Target, YALI0B11308p from Yarrowia (possibly one domain of it): MAQTLTSIKDFLATCSRDDVESVTVKYSANDTKFKIRCPRMLYTLTVDDRTKADKIVQSLPSSIKIIKIGK

Starting binder, a nanobody: QVQLQESGGGLVQAGGSLRLSCAASGRTDNIIFMGWFRQAPGKEREFVAAVEVIFESTYNADSVKGRFTISRDNAKNTVSLQMNSLKPEDTAVYYCAAEVFDKSRSTFYTYWGQGTQVTVSS

Predicted starting complex, target first:
């Protein structure tokens, strides 16, 4: 199952779940996608500004496995 | 630890304007929201306006929509609340608030200023 997130608070709250397996940061030409993998759910936040995306990376929980693609 | 300092409160006649400012100091790089709440005597503290720091989205309570404008100076960690068309029911202590995300504990915290009085006379 997949769900789109649109707020930073919802994104960070979702990252704080006990069942988060990893967060993937996919850098593309036009956007950066943050994907939170849970056992049955994938949550996606799409950010179209690289500077804003970098700030979000800095805010990710310290304990989470982070996978970066296309940097 | 974030410290917040409000300024700009005072006495104004109905229909008038005031501009509140709030400066954040300390560990301000973790702030995800800055904004304003207010509390009138005998009432609960209520949301007025906020800005989300990363996306720069603004939010206003319905009761102040069209009259109050929140803005933020990114370089100075300052938010301002421009209050126009003030009414006696806007009388309250106005509190600056900042919400931070603590990435080491994976939790949200809210810090509050000491408040500034706004009084709107008839």
């Amino acid at each position: 199952m997949a769900q789109t997130l649109t707020s930073i608070k919802d994104f960070l709250a979702t990252c704080s779940r006990d069942d988060v397996e990893s967060v993937t940061v996919k850098y593309s030409a036009n956007d950066t996608k943050f994907k939170i993998r849970c056992p049955r759910m994938l949550y996606t936040l799409t950010v179209d500004d690289r500077t804003k995306a970098d700030k979000i990376v800095q805010s990710l929980p310290s304990s989470i496995k982070i996978i970066k693609i296309g940097k | 630890q974030v410290q917040l300092q409000e300024s700009g409160g005072g006495l104004v006649q109905a229909g008038g304007s005031l501009r509140l400012s709030c400066a954040a100091s300390g560990r301000t790089d973790n702030i995800i929201f800055m904004g304003w709440f207010r509390q009138a005597p005998g009432k609960e503290r209520e949301f007025v306006a906020a800005v989300e720091v990363i996306f720069e989205s603004t939010y206003n309570a319905d009761s102040v929509k069209g009259r109050f404008t929140i803005s933020r100076d990114n370089a100075k960690n300052t938010v301002s609340l421009q209050m126009n068309s003030l009414k006696p029911e806007d009388t309250a202590v106005y509190y600056c608030a900042a919400e931070v995300f603590d990435k080491s504990r994976s939790t949200f915290y809210t810090y509050w200023g000491q408040g500034t009085q706004v009084t709107v006379s008839s």

The site is largely helical, mixing the target's hydrophobic Ile8, Leu12 and Ile56 with its charged Lys9 and Lys52, beside a loop running from Leu60 to Ser62. The nanobody meets it mainly through its CDR2 and CDR3 loops. Numbering is sequential along each chain, and residues below belong to the binder unless marked as the target's. Structures and binding effects alike are computed, so treat them as plausible estimates rather than measurements.

## Variant 1

What is your call on F33D, E52Q and K103T: keep, cut or indifferent?

Result: Cut; predicted binding is far worse. No reliable pose emerges. In the starting design, Phe33 rests against target Lys9, Glu52 against target Ile8, and Lys103 hydrogen-bonds to the backbone of target Gln58. Threonine is probably too short for that bond, though any of the three mutations could be responsible.

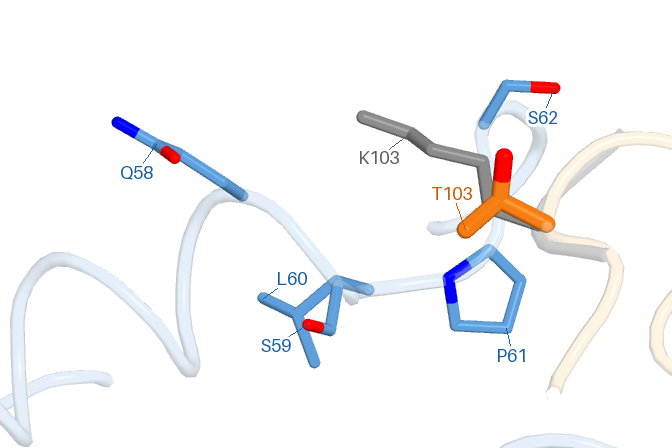
K103T, with the old side chain gray, the new one orange, and target residues Gln58 to Ser62 blue. The close-ups each come from a single predicted structure, whose polar contacts are dashed; some don't hold up in repeat predictions, and the text doesn't count them.

## Variant 2

What are E99Q, F101H and K103H likely to do to binding?

Result: Likely diminish it greatly. The binder cannot be placed with confidence. Glutamine lacks the charge for Glu99's salt bridge to target Lys9, and histidine is more polar than Phe101, which lies against target Leu12 and Pro61. Either change, or losing Lys103, may contribute.

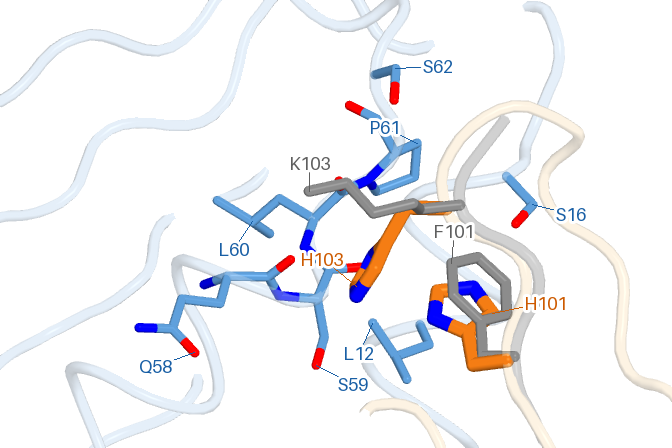
K103H and F101H, overlaid on the earlier pose, near target Leu12 and Gln58 to Ser62.

## Variant 3

If we introduce F55R, F101R, K103I and S104P, does binding go down?

Result: Yes, it is predicted to drop sharply. The pose becomes uncertain. Phe55 had occupied the hydrophobic patch of target Ile8, Leu45, Val47 and Ile56, and a charged arginine plausibly suits neither this patch nor the one under Phe101.

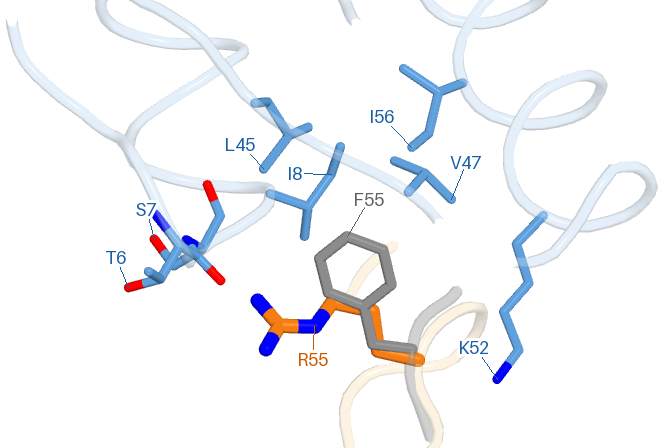
F55R, overlaid on the earlier pose, near target Ile8, Leu45, Val47 and Ile56.

## Variant 4

Do F55L, V100T, F101W and S104V weaken or strengthen the binder's grip?

Result: They strengthen the predicted grip, and this becomes the working design. Trp101 retains the contacts with target Leu12 and Pro61 and adds a hydrogen bond to the backbone of target Ser59, which a phenylalanine ring cannot donate. Leu55 covers less of the hydrophobic patch, but its backbone bonds to target Lys52, which also gains a salt bridge from the binder's Glu56. Thr100 and Val104 make little or no contact, so the gain probably comes from position 55 or 101.

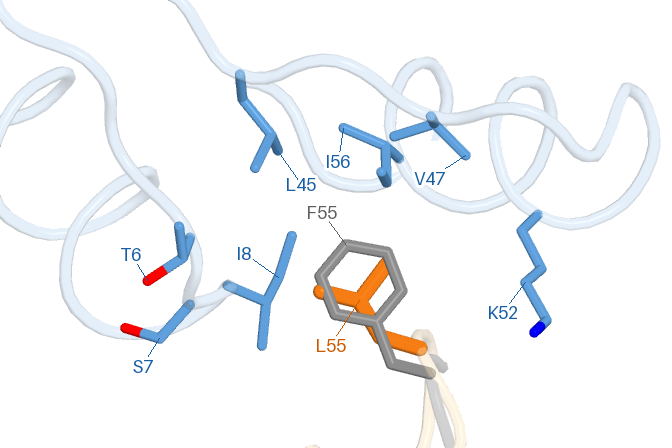
F55L among target Ile8, Val47, Lys52 and Ile56.

## Variant 5

Keep, cut or indifferent: K103R, S106A and Y109S?

Result: Keep; modelled binding improves, and all three join the working design. Arginine offers more hydrogen-bond donors than lysine, and Arg103 reaches the backbone of target Leu60 as well as Gln58. Ala106 settles against target Pro61 and makes a backbone hydrogen bond to target Ser16, where serine only grazed both. Position 109 has no steady contact before or after.

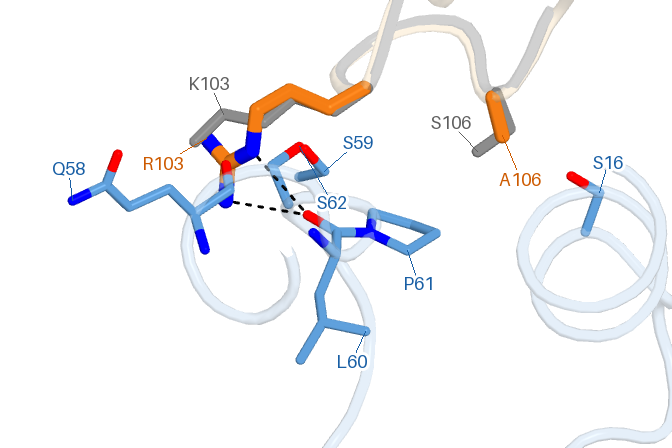
K103R and S106A beside target Ser16 and Gln58 to Ser62.

## Variant 6

How are Y59T, R103L and A106Y likely to affect binding?

Result: They likely reduce it severely. Leu103 touches target Ser59 but loses all of arginine's hydrogen bonds. Tyr106 gains bonds to target Ser62, while Trp101 loses contact with target Pro61. Position 59 had little contact to lose. The new bonds apparently cannot offset the disruption along the target loop.

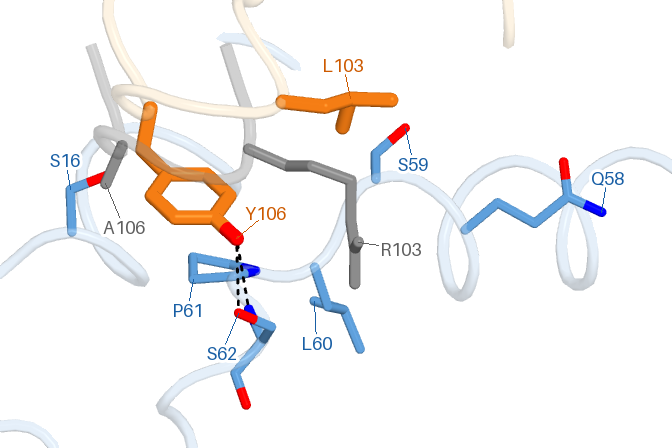
R103L and A106Y beside target Ser16 and Gln58 to Ser62.

## Variant 7

Does binding fall with D29S, F33E and E99I?

Result: No, it is predicted to rise, and the working design takes all three. Ile99 lies against target Lys9 without the former salt bridge, Glu33 only brushes that lysine, and Ser29 makes no steady contact. Elsewhere, Glu52 gains a hydrogen bond to the backbone of target Ile8. Isoleucine may suit the lysine's hydrocarbon stem while avoiding the cost of burying a charge, but its effect is not isolated.

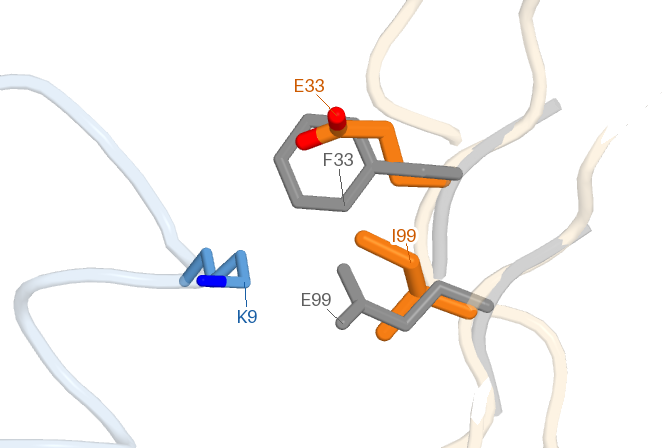
E99I and F33E around target Lys9.

## Variant 8

Would I32F, I54R, Y59K and R103I loosen or tighten the grip?

Result: They are predicted to loosen it drastically. No dependable pose is found. Ile54 had nestled among target Lys52, Lys55 and Ile56, where arginine would probably meet charge repulsion. Ile103 also lacks arginine's side-chain hydrogen-bond donors.

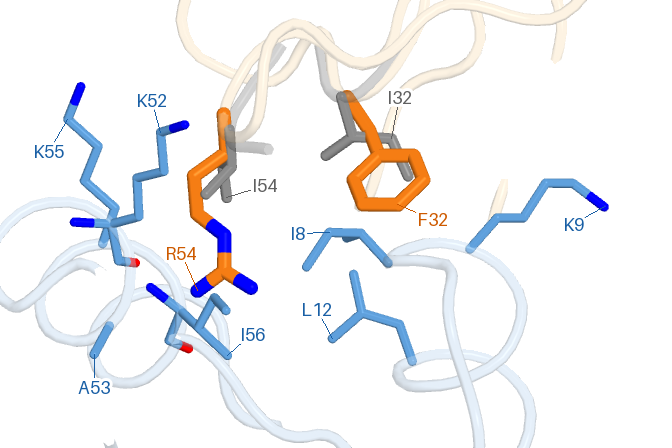
I54R and I32F, overlaid on the earlier pose, near target Leu12, Lys52, Lys55 and Ile56.

## Variant 9

What is your verdict on E52W, I54Y and Y59Q: keep, cut or indifferent?

Result: Cut; computed binding is much worse. The model settles on no clear arrangement. Two bulky rings may crowd CDR2 against the target, and tryptophan would probably forfeit Glu52's bond to the backbone of target Ile8.

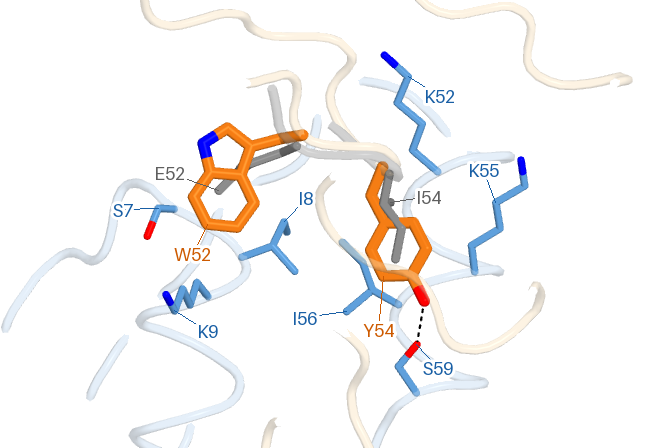
I54Y and E52W near target Ser7, Ile8, Lys55 and Ile56.

## Variant 10

What should we expect from S57T, I99E and W101F?

Result: Binding is expected to weaken. Glu99 restores the salt bridge to target Lys9, but Phe101 loses the bond to target Ser59, and Ala106 lets go of target Ser16 and Pro61. Thr57 has no steady contact. This suggests that Trp101, Ile99 or both are worth more than the salt bridge.

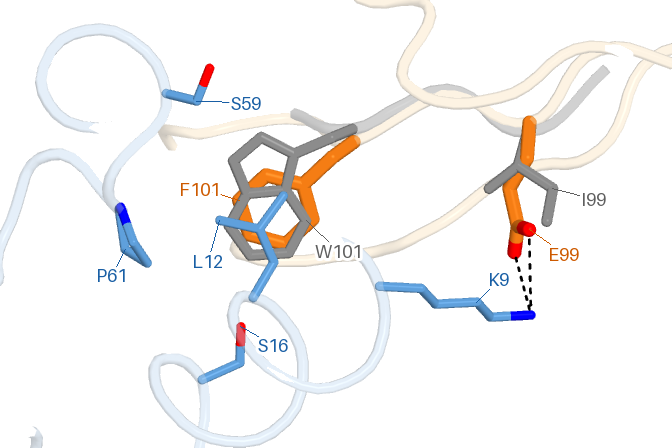
W101F and I99E near target Lys9, Leu12, Ser59 and Pro61.

## Variant 11

If we make E33Q, L55M, E56G and R103K, does binding drop?

Result: No, predicted binding holds about steady, and the working design stays as it is. Met55 preserves contact with target Ile8 and the backbone bond to target Lys52. Lys103 still bonds to target Gln58 and Ser62, though not Leu60. Gly56 gives up the salt bridge to target Lys52, which seems dispensable unless new contacts, such as Ile32's with target Lys9 and Leu12, compensate.

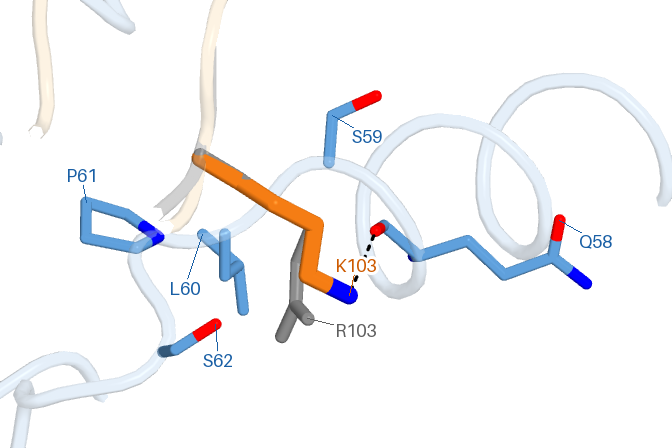
R103K beside target Gln58 to Ser62.

## Variant 12

Is the grip weaker or stronger with E33Y, I99E, W101D and R103Y?

Result: Far weaker, by prediction. There is no trustworthy pose to inspect. Asp101 would put a small charged group where a broad ring covered target Leu12 and Pro61, and Tyr103 is unlikely to reproduce arginine's bonds.

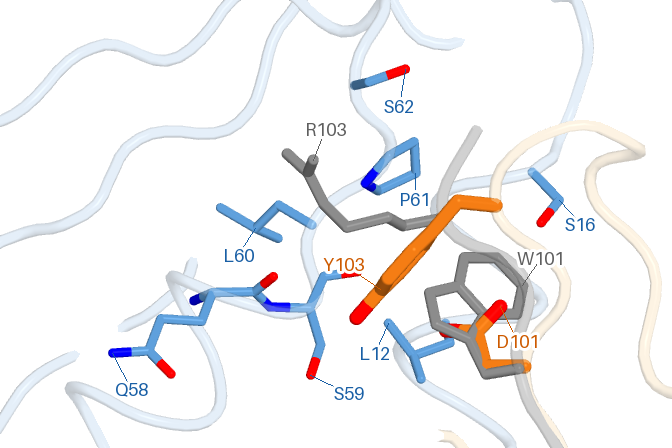
R103Y and W101D, overlaid on the earlier pose, near target Leu12 and Gln58 to Ser62.

## Variant 13

Should I54E, I99E and V104Y be kept, cut or treated as neutral?

Result: Cut; modelled binding worsens greatly. The binder's placement is unresolved. Although target Lys52 and Lys55 are close, glutamate may be a poor substitute for Ile54's nonpolar contact with their stems and with target Ile56. The other two mutations may share the blame.

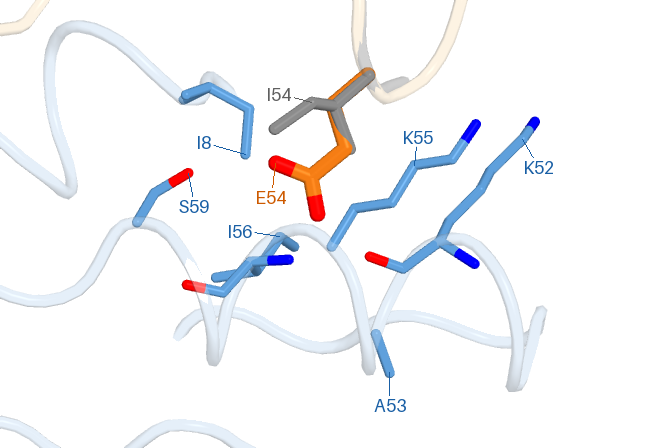
I54E, overlaid on the earlier pose, near target Lys52, Lys55 and Ile56.

## Variant 14

What is the likely effect of E33V, I99E, W101F and V104T?

Result: Predicted binding diminishes. As in variant 10, the salt bridge to target Lys9 returns while the bonds to target Ser59 and Ser16 disappear. Positions 33 and 104 hardly engage the target, so the shared pair, I99E and W101F, is the probable cause.

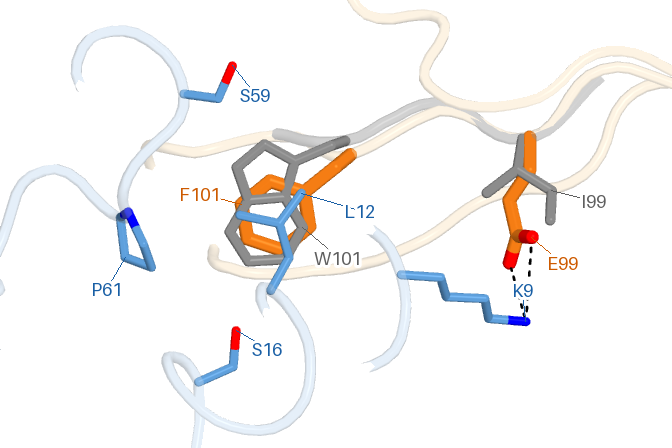
W101F and I99E with target Lys9, Leu12, Ser16, Ser59 and Pro61.

## Variant 15

Do I54V, Y59L and I99Y bring binding down?

Result: Yes, computed binding drops. The shorter Val54 no longer reaches target Ile56. Nearby, Leu55 loses target Val47 and Glu56 loses its salt bridge, while Tyr99 maintains contact with target Lys9. A looser CDR2 fit is a plausible explanation.

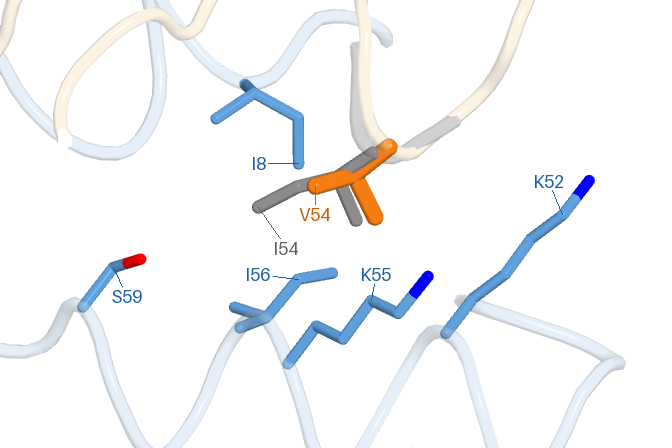
I54V beside target Lys52, Lys55 and Ile56.

## Variant 16

Will I54Y, I99Y and V104H strengthen or weaken the hold on the target?

Result: They weaken the predicted hold by a wide margin. Tyr54 bonds to target Ser59, His104 bonds to target Ser62, and Glu33 forms a salt bridge with target Lys9. Against that, position 54 loses target Lys52, and Glu52, Ala106 and Phe108 each lose a contact. These exchanges do not readily explain so large a fall.

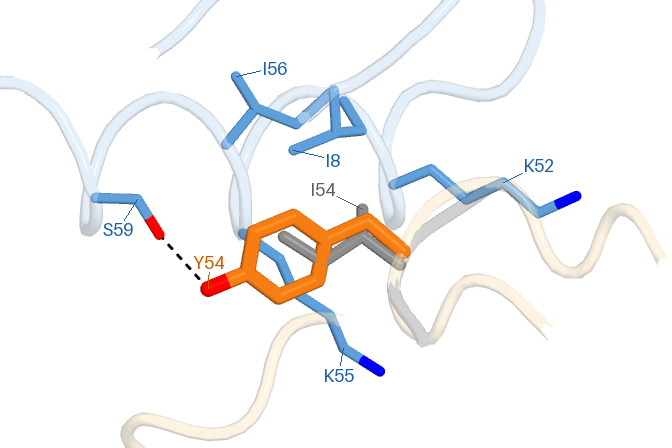
I54Y among target Ile8, Lys55, Ile56 and Ser59.

## Variant 17

Make a call on L55F, R103E and F108N: keep, cut or indifferent?

Result: Cut; expected binding is far poorer. No convincing pose forms. Phe55 is tolerated in the starting design, so suspicion falls on the others. Glu103 cannot donate side-chain bonds to backbone carbonyls, and Asn108 removes the ring that covered target Lys9, Leu12 and Ala13.

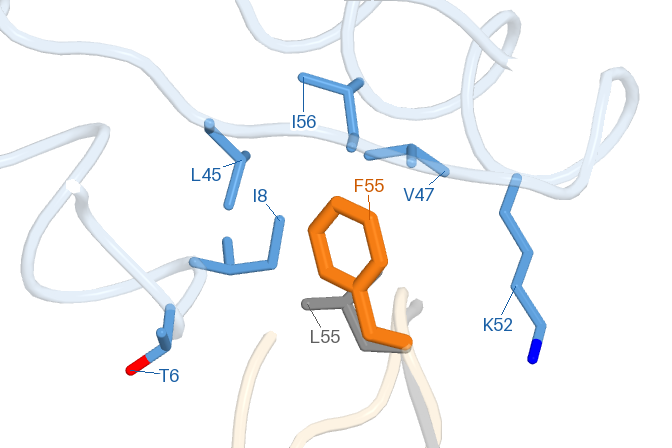
L55F, overlaid on the earlier pose, near target Ile8, Leu45, Val47 and Ile56.

## The final design

The best design overall is variant 7, predicted to bind far better than the start. It carries D29S, F33E, F55L, E99I, V100T, F101W, K103R, S104V, S106A and Y109S.

Final sequence: QVQLQESGGGLVQAGGSLRLSCAASGRTSNIIEMGWFRQAPGKEREFVAAVEVILESTYNADSVKGRFTISRDNAKNTVSLQMNSLKPEDTAVYYCAAITWDRVRATFSTYWGQGTQVTVSS

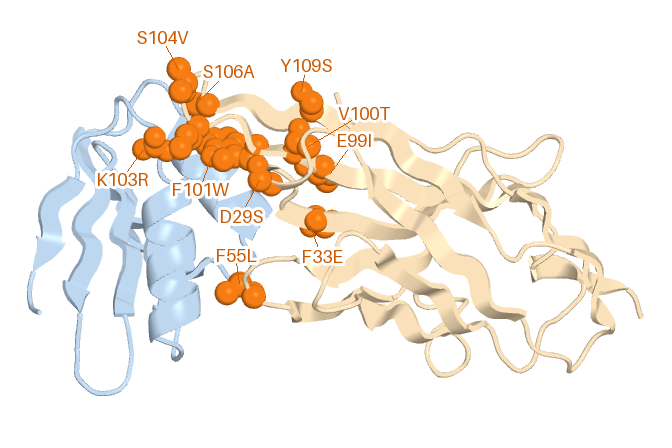
The final complex, with the target pale blue, the binder pale orange and side chains that differ from the start as orange spheres.

## What this target wants

Every variant combines mutations, so preferences at single positions are inferences. In CDR3, the predictions favor tryptophan at 101, covering target Leu12 and Pro61 while bonding to the backbone of target Ser59. They favor a long, positive hydrogen-bond donor at 103, arginine or lysine, for the target backbone around Gln58. Small Ala106 fits by target Ser16 and Pro61, while nonpolar Ile99 and Phe108 lie against target Lys9.

In CDR2, they favor Glu52 at the backbone of target Ile8, isoleucine at 54 against target Ile56 and its neighboring lysines, and leucine or methionine at 55 against target Ile8.

The predictions argue against charged or bulky residues at 54, charges in place of the hydrophobic residues at 55 and 101, and neutral or acidic residues at 103. Salt bridges to the target's lysines appear to count for less than close nonpolar packing and hydrogen bonds to its backbone.